The target is the NAD-dependent epimerase/dehydratase domain-containing protein from Rhodococcus sp. 2G, and the binder is a nanobody.

Target sequence: MHATDYDLIINAAGQIWGDPATIRRRLETATADAIDAATAADCPLIHIGSSLEYGPRNSPQWSDETAELRPTSPYALCKAATSEQVLEYPRGVVIRSGLVLSRDISSQSLLGKIRDQAAAAAAPTDTVPAEALSMVRNPVHVDDLASAVATIARFALQQRLTHNVYNCAGPSATTVGTLAAHVRKQYSLPPLEVDPSVPALYDLISTDRLRQETGWQPRYSIESGDWLD

Starting nanobody, numbered sequentially along the chain: EVQLVESGGGLVQPGGSLRLSCAASGYTFGIESMGWYRQAPGKGREFVAAISRGGNTDYADSVKGRFTISRDNSKNTVYLQMNSLRAEDTAVYYCAAEFPGFPDKAYWGQGTQVTVSS

Modelled complex:
């Protein structure tokens, strides 16, 4: 019988963009493998979930970690299911991340499609969904998410965590339309028009638990466009 | 706006077959994946099958070998052939479509009832 030599496992599998069937298979496989490895090693498992597990709201309320889960998309359903599996492991910890931003924008994402069309000076071949531009979120820079993961990992190894779910997101509510405006401004283009007849949906999550328990603080404001620097 | 209309549900005996259809209309540009989900009374909505624009398929383990998803891109329609139906397949079946750059929002049909009862 051989002891497994892991002190900690981090499951950050979860490419958001691309073929949904491929994304689902990768996440499910990686999560099952991570749970098996953590069980064999009897060590903490840190899993990156999503704020989309809460589901969008019709008002500007912020979900804390006790909020009801209402996943409404195929991606969100998959994230909620894999997070639930991790939480069945006694040493499992889920970080529900807000929208992740970095200067390296995926060409498969909405913002990447907007950037590429602007860079090519091409007429748009797609219509951006009206619901997408008016969505209100508190995005997190990838470096701030990484620092949160490192902080939670340290607390887990020190047996200082008092919960098994932590929200991680940026400090300010902003719209996807505002994020797109920052991208388009780099090409001297005006913001995309927002259809005022489409009600806003809200994907806002509170980071009070993470900040108060660990002292974690985000560095990027996001709303100012600093994630593009 | 995208609208999804399901059809083909009904009452069937165990071991029987049904074919579900989901027609997408309205602005369908950019839809990359369509799929089927189901919700039994008192349960959450669960994945059944999905198909990408390129024809890649995926199935829940509980339906593999019995259900087949297919897609006619010229009609913006996805089909679910359900064979060897069991009582536990009884549910409302929902068609879903998503814009791949915006996983926060999916378009859903209103659902079609499938009842497997002897």
């Amino acid at each position: 019988m051989h002891a497994t030599d892991y002190d900690l496992i981090i499951n950050a599998a979860g490419q958001i963009w691309g073929d949904p069937a491929t994304i689902r298979r990768r996440l499910e496989t990686a999560t099952a493998d991570a749970i098996d490895a953590a069980t064999a090693a009897d060590c903490p498992l840190i899993h990156i979930g999503s704020s989309l597990e809460y589901g969008p709201r019709n008002s500007p309320q912020w979900s804390d970690e006790t909020a009801e889960l209402r996943p409404t998309s195929p991606y969100a359903l998959c994230k909620a299911a894999t997070s639930e599996q991790v939480l069945e492991y006694p040493r499992g910890v889920v970080i529900r991340s807000g929208l992740v931003l970095s200067r390296d924008i995926s060409s498969q994402s909405l913002l990447g499609k907007i950037r590429d069309q602007a860079a090519a000076a091409a007429a748009p071949t797609d219509t951006v969904p009206a619901e997408a531009l008016s969505m209100v979120r508190n995005p997190v820079h990838v470096d701030d998410l990484a620092s949160a993961v490192a902080t939670i990992a340290r607390f887990a190894l020190q047996q200082r965590l008092t919960h098994n779910v932590y929200n991680c997101a940026g400090p300010s509510a902003t719209t996807v339309g505002t994020l797109a405006a920052h991208v388009r401004k780099q090409y001297s283009l005006p913001p995309l028009e927002v259809d005022p007849s489409v009600p806003a949906l809200y994907d806002l999550i509170s980071t009070d638990r993470l900040r108060q328990e660990t002292g974690w603080q985000p560095r990027y404001s996001i709303e100012s466009g600093d994630w593009l620097d | 706006e995208v609208q999804l209309v399901e059809s083909g549900g009904g009452l069937v005996q165990p071991g029987g077959s049904l074919r579900l259809s989901c027609a997408a209309s309205g602005y369908t540009f950019g839809i990359e994946s369509m799929g089927w989900y189901r919700q039994a009374p008192g349960k959450g909505r669960e994945f059944v099958a999905a198909i990408s624009r390129g024809g890649n398929t995926d199935y829940a383990d509980s339906v593999k070998g019995r259900f087949t998803i297919s897609r006619d891109n010229s009609k913006n329609t996805v089909y679910l052939q359900m064979n060897s139906l069991r009582a536990e397949d009884t549910a409302v079946y929902y068609c879903a479509a998503e814009f791949p750059g915006f996983p926060d929002k999916a378009y859903w049909g209103q659902g079609t009832q499938v009842t497997v009862s002897s």

Every structure here is a computed model, and every change in binding is a computational model's prediction, not an observation.

The first variant is F29→S, in CDR1. Under this change, interaction with the target is predicted to be essentially unaffected. In the starting design, F29 lies against the target's D126. The much smaller S29 only grazes D126 and T127, while elsewhere the binder's D58 picks up a salt bridge with the target's R25, and F102 reaches P129. Perhaps these gains offset the lost ring, or perhaps the ring contributed little. The starting design remains the best so far.

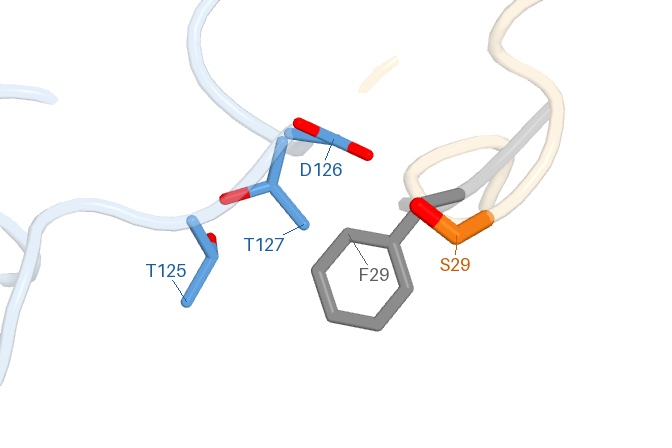
F29→S in close-up, with the old side chain in gray, the new one in orange and the target's T125, D126 and T127 in blue. Throughout, dashed lines are the polar contacts of just the one model drawn; some don't hold up in repeat predictions, and the text doesn't count them.

F29→I keeps the same CDR1 position greasy but removes the aromatic ring. Its expected consequence for complex formation is no real difference. The contact shifts from the target's D126 to its neighbour T127, and D58 again gains a salt bridge with R25. One nonpolar side chain has replaced another, which may be why so little changes. The starting design is kept.

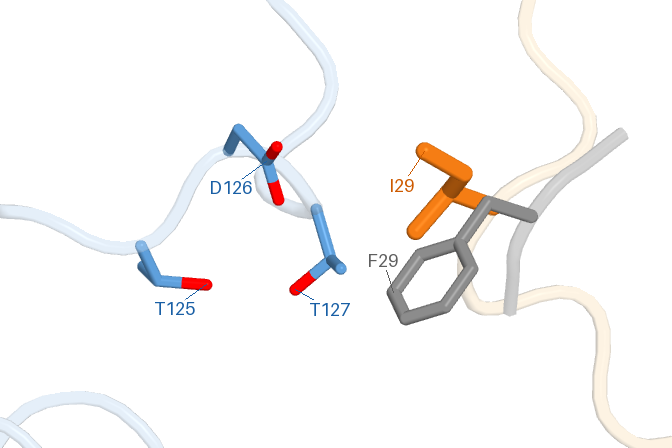
F29→I beside the target's D126 and T127.

Next comes E98→R, in CDR3, which swaps an acid for a base. In silico, this should lower affinity for the target, and by a large margin. E98 sits against two target prolines, P20 and P74. With R98, the model finds no placement of the binder that can be trusted, so there are no new contacts to interpret. The reversed charge and the longer side chain are both plausible culprits, and the prediction cannot separate them. The change is dropped.

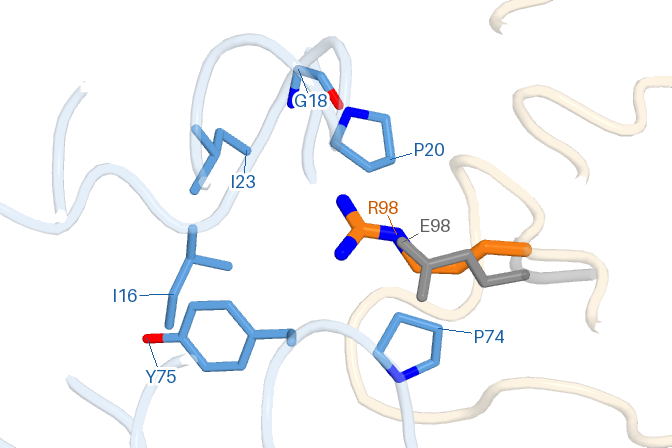
E98→R laid onto the earlier design's pose, near the target's P20, P74 and Y75.

Back at CDR1, F29→Y retains the ring and adds a hydroxyl. Set against the best design so far, its predicted binding is a tie. Y29 leans on the target's T127 instead of D126, and D58 once more bridges to R25. The hydroxyl makes no hydrogen bond to the target in the model, which fits its lack of effect. The starting design still stands.

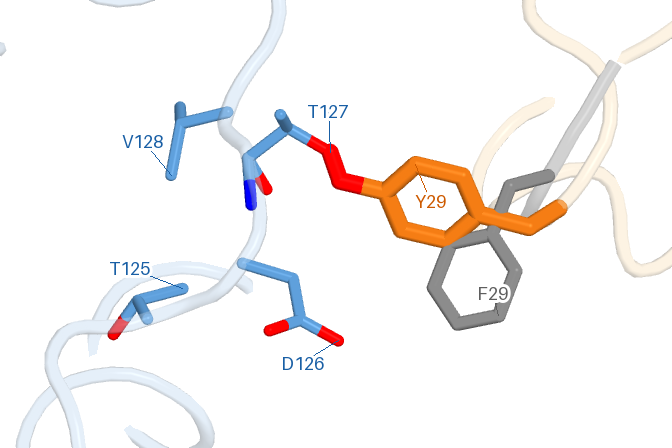
F29→Y with the target's D126, T127 and V128.

G101→Q puts a long polar side chain where CDR3 had none. The resulting binder is predicted to be looser than the best design so far. G101 pairs backbone to backbone with the target's L110, and Q101 keeps that hydrogen bond. It even adds contacts with S109 and L110 and a side-chain hydrogen bond to the backbone of T127, while the binder's K105 now touches E131. The contacts alone would suggest an improvement, so the cost must lie elsewhere, possibly in fitting a bulky side chain into a tight spot. The glycine stays.

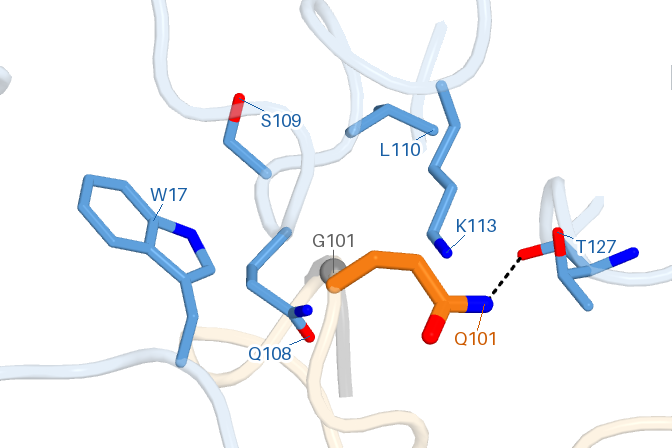
G101→Q among the target's S109, L110 and T127.

F29→R places a positive charge at the CDR1 position. Under this variant, interaction with the target is predicted to be about as favourable as before. R29 only skims the target's D126 and forms no salt bridge with it. Elsewhere, D58 bridges to R25, K105 meets E131 and W108 touches S73. A long charged side chain that finds no firm partner may simply be neutral here. The change is not adopted.

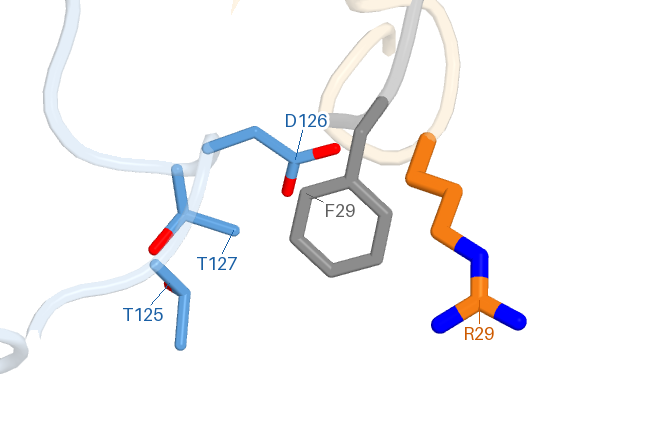
F29→R near the target's D126 and T127.

G30→S, one residue along in CDR1, adds a small hydroxyl-bearing side chain. Its predicted consequence for complex formation is a plain gain. Neither G30 nor S30 steadily touches the target, so the benefit is not a direct contact. Elsewhere, the binder's D58 and D61 both form salt bridges with the target's R25, and the backbone of Y59 hydrogen-bonds to R25 as well. The D58 bridge also appeared in variants that merely tied, so it cannot explain the gain by itself, and how position 30 would bring about the rest is unclear. This change is carried forward: the best design so far now has S30.

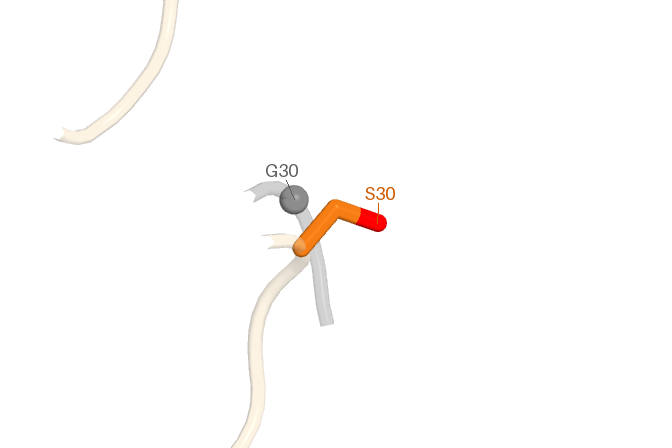
G30→S in CDR1, where no target residue is close enough to be drawn.

With S30 in place, G101→V tests a compact, branched, greasy side chain in CDR3. In silico, this should lower affinity for the target. V101 touches the target's S109, L110 and K113, but the backbone pairing with L110 is gone. The binder also loses the contact of N56 with D19 and two links to R25, from the backbone of Y59 and the side chain of D61. As with glutamine, added bulk at this position is a likely problem. G101 is retained.

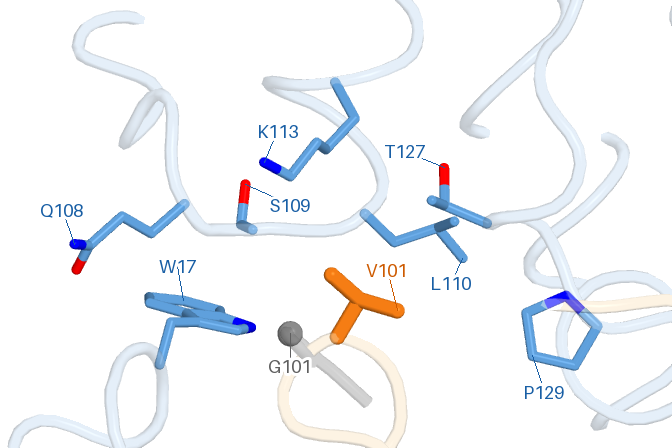
G101→V with the target's S109, L110 and K113.

P100→S, next door in CDR3, trades a rigid nonpolar residue for a small polar one. Compared with the best design so far, predicted binding is level. P100 only brushes the target's Q108 and K113, whereas S100 forms a hydrogen bond with K113. Against that, the binder's D61 loses its salt bridge with R25 and F99 loses its contact with P129. The new bond may roughly pay for those losses. The proline is kept.

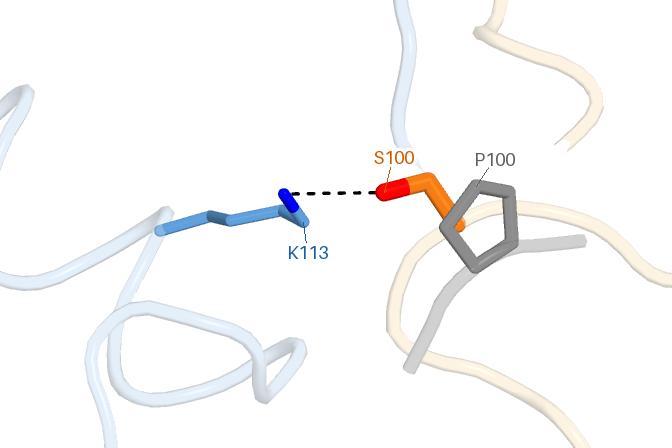
P100→S beside the target's K113.

K105→L, also in CDR3, replaces a charged side chain with a greasy one. The resulting binder is predicted to be tighter than the best design so far. K105 makes only glancing contact with the target's S73 and E131, without a salt bridge. L105 nestles against P129, E131 and A132, and elsewhere S52 meets P20, D58 touches R25 and F102 reaches L110, at the cost of the contact between E32 and P20. A likely reason is that leucine buries nonpolar surface here that lysine could not. This change is carried forward, so the best design so far now has S30 and L105.

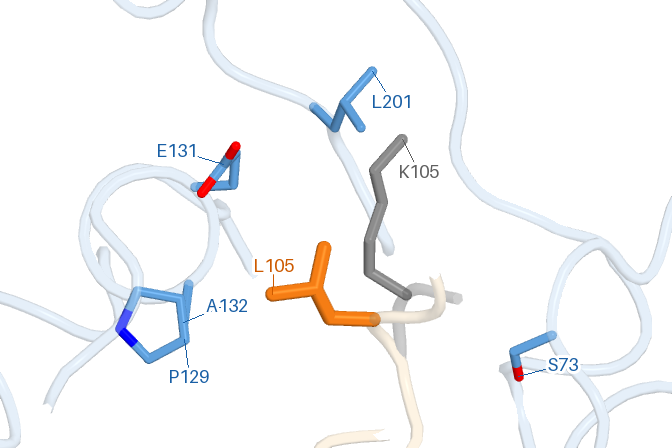
K105→L with the target's P129, E131 and A132.

P100→K returns to the neighbouring proline, now in the presence of L105. Under this variant, interaction with the target is predicted to be disfavoured. P100 now rests on the target's P20, but K100 leaves it for K113, another lysine. E32 recovers its contact with P20, while S52 loses its own and F102 lets go of M135. Bringing two positive charges together is a plausible cost. P100 remains.

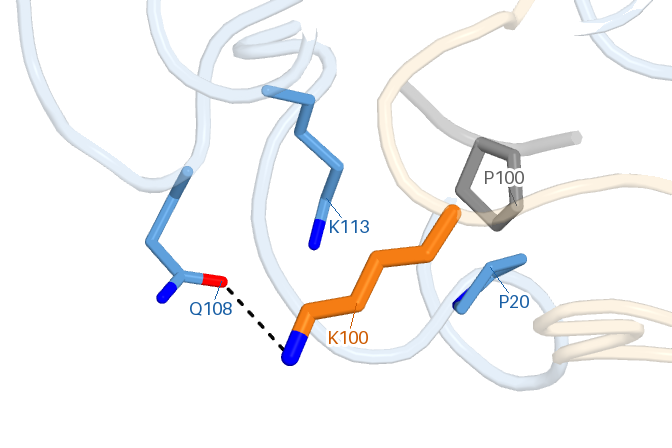
P100→K with the target's P20, Q108 and K113.

E32→R, in CDR1, is another reversal from acid to base. Its predicted consequence for complex formation is a large loss. E32 itself only skims the target's P20, and R32 has no lasting contact at all. The damage shows up elsewhere: S52 loses P20, G101 loses its backbone pairing with L110, and F102 swaps M135 for V128 and P129, although W108 gains T72. The direct contacts are too slight to explain so large an effect, but the charge reversal may be disturbing the wider fit. E32 stays.

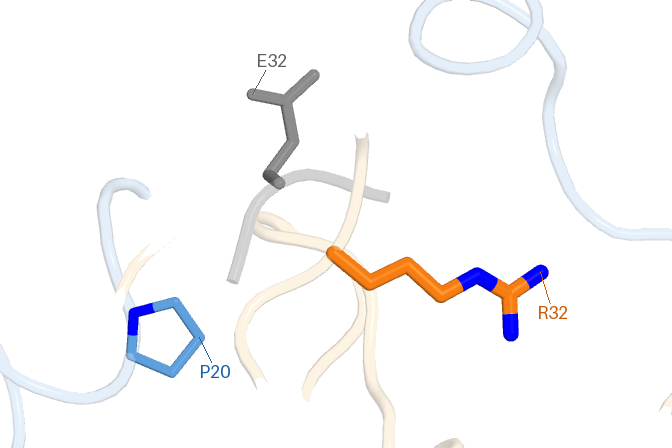
E32→R near the target's P20.

D104→L, in CDR3, exchanges an acid for a nonpolar side chain of similar size. In silico, this should not alter affinity for the target appreciably. D104 forms a salt bridge with the target's R137 but also sits close to D203, which carries the same negative charge. L104 gives up the bridge and the repulsion together, keeps L52 and M135, and adds P56, while A106 loses P74. Those effects plausibly cancel. The aspartate is kept.

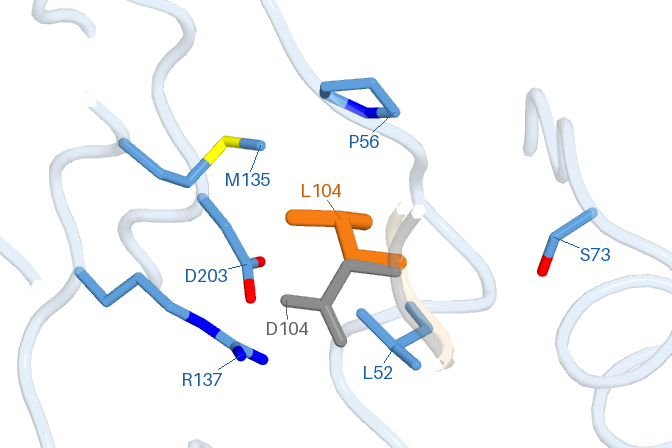
D104→L among the target's L52, P56, M135, R137 and D203.

L105→P revisits the position that had become leucine. Compared with the best design so far, predicted binding is weaker. P105 still touches the target's E131 but loses P129 and A132. D104 gains a hydrogen bond to S73, yet S52 loses P20, and F102 loses both M135 and V176. The smaller side chain probably covers less of the nonpolar surface. L105 is retained.

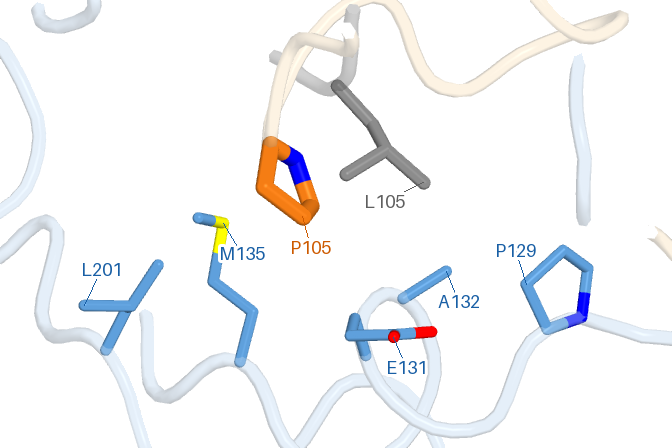
L105→P with the target's P129, E131 and A132.

The overall best is therefore the starting nanobody with G30→S and K105→L, and its predicted binding is far better than that of the start.

Final nanobody: EVQLVESGGGLVQPGGSLRLSCAASGYTFSIESMGWYRQAPGKGREFVAAISRGGNTDYADSVKGRFTISRDNSKNTVYLQMNSLRAEDTAVYYCAAEFPGFPDLAYWGQGTQVTVSS

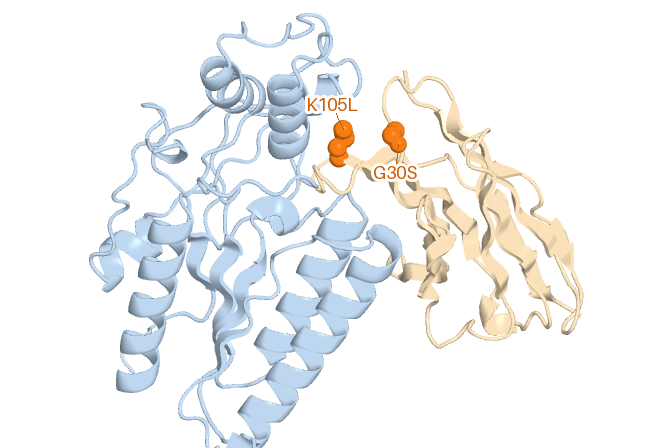
The whole final complex, with the target in pale blue, the binder in pale orange and the side chains that differ from the start as orange spheres.

For this target, the predictions favor a CDR3 that presents nonpolar side chains. Position 105 wants a greasy residue that fills the space by P129, E131 and A132: leucine is predicted to beat both lysine and proline. In the final model, F102 reaches L110, A132, M135 and V176 nearby, though it was never varied. Position 101 should stay glycine, since glutamine and valine both look worse, even though glutamine preserves the backbone pairing with L110.

Keep the acids at 32 and 98, and avoid arginine at either; other replacements remain untested. D58, also untested, faces the target's R24 and R25, where an acid makes good chemical sense. At position 104, by contrast, the salt bridge with R137 seems dispensable, as leucine does equally well. Position 100 accepts proline or serine, but lysine beside K113 is best avoided, with the caution that serine was tried before L105 was present and lysine after.

Position 29 is permissive, tolerating serine, isoleucine, tyrosine and arginine alike, so effort is better spent elsewhere. Serine at position 30 is favored over glycine, but without a contact to explain it, that is a result to reuse with care rather than a rule.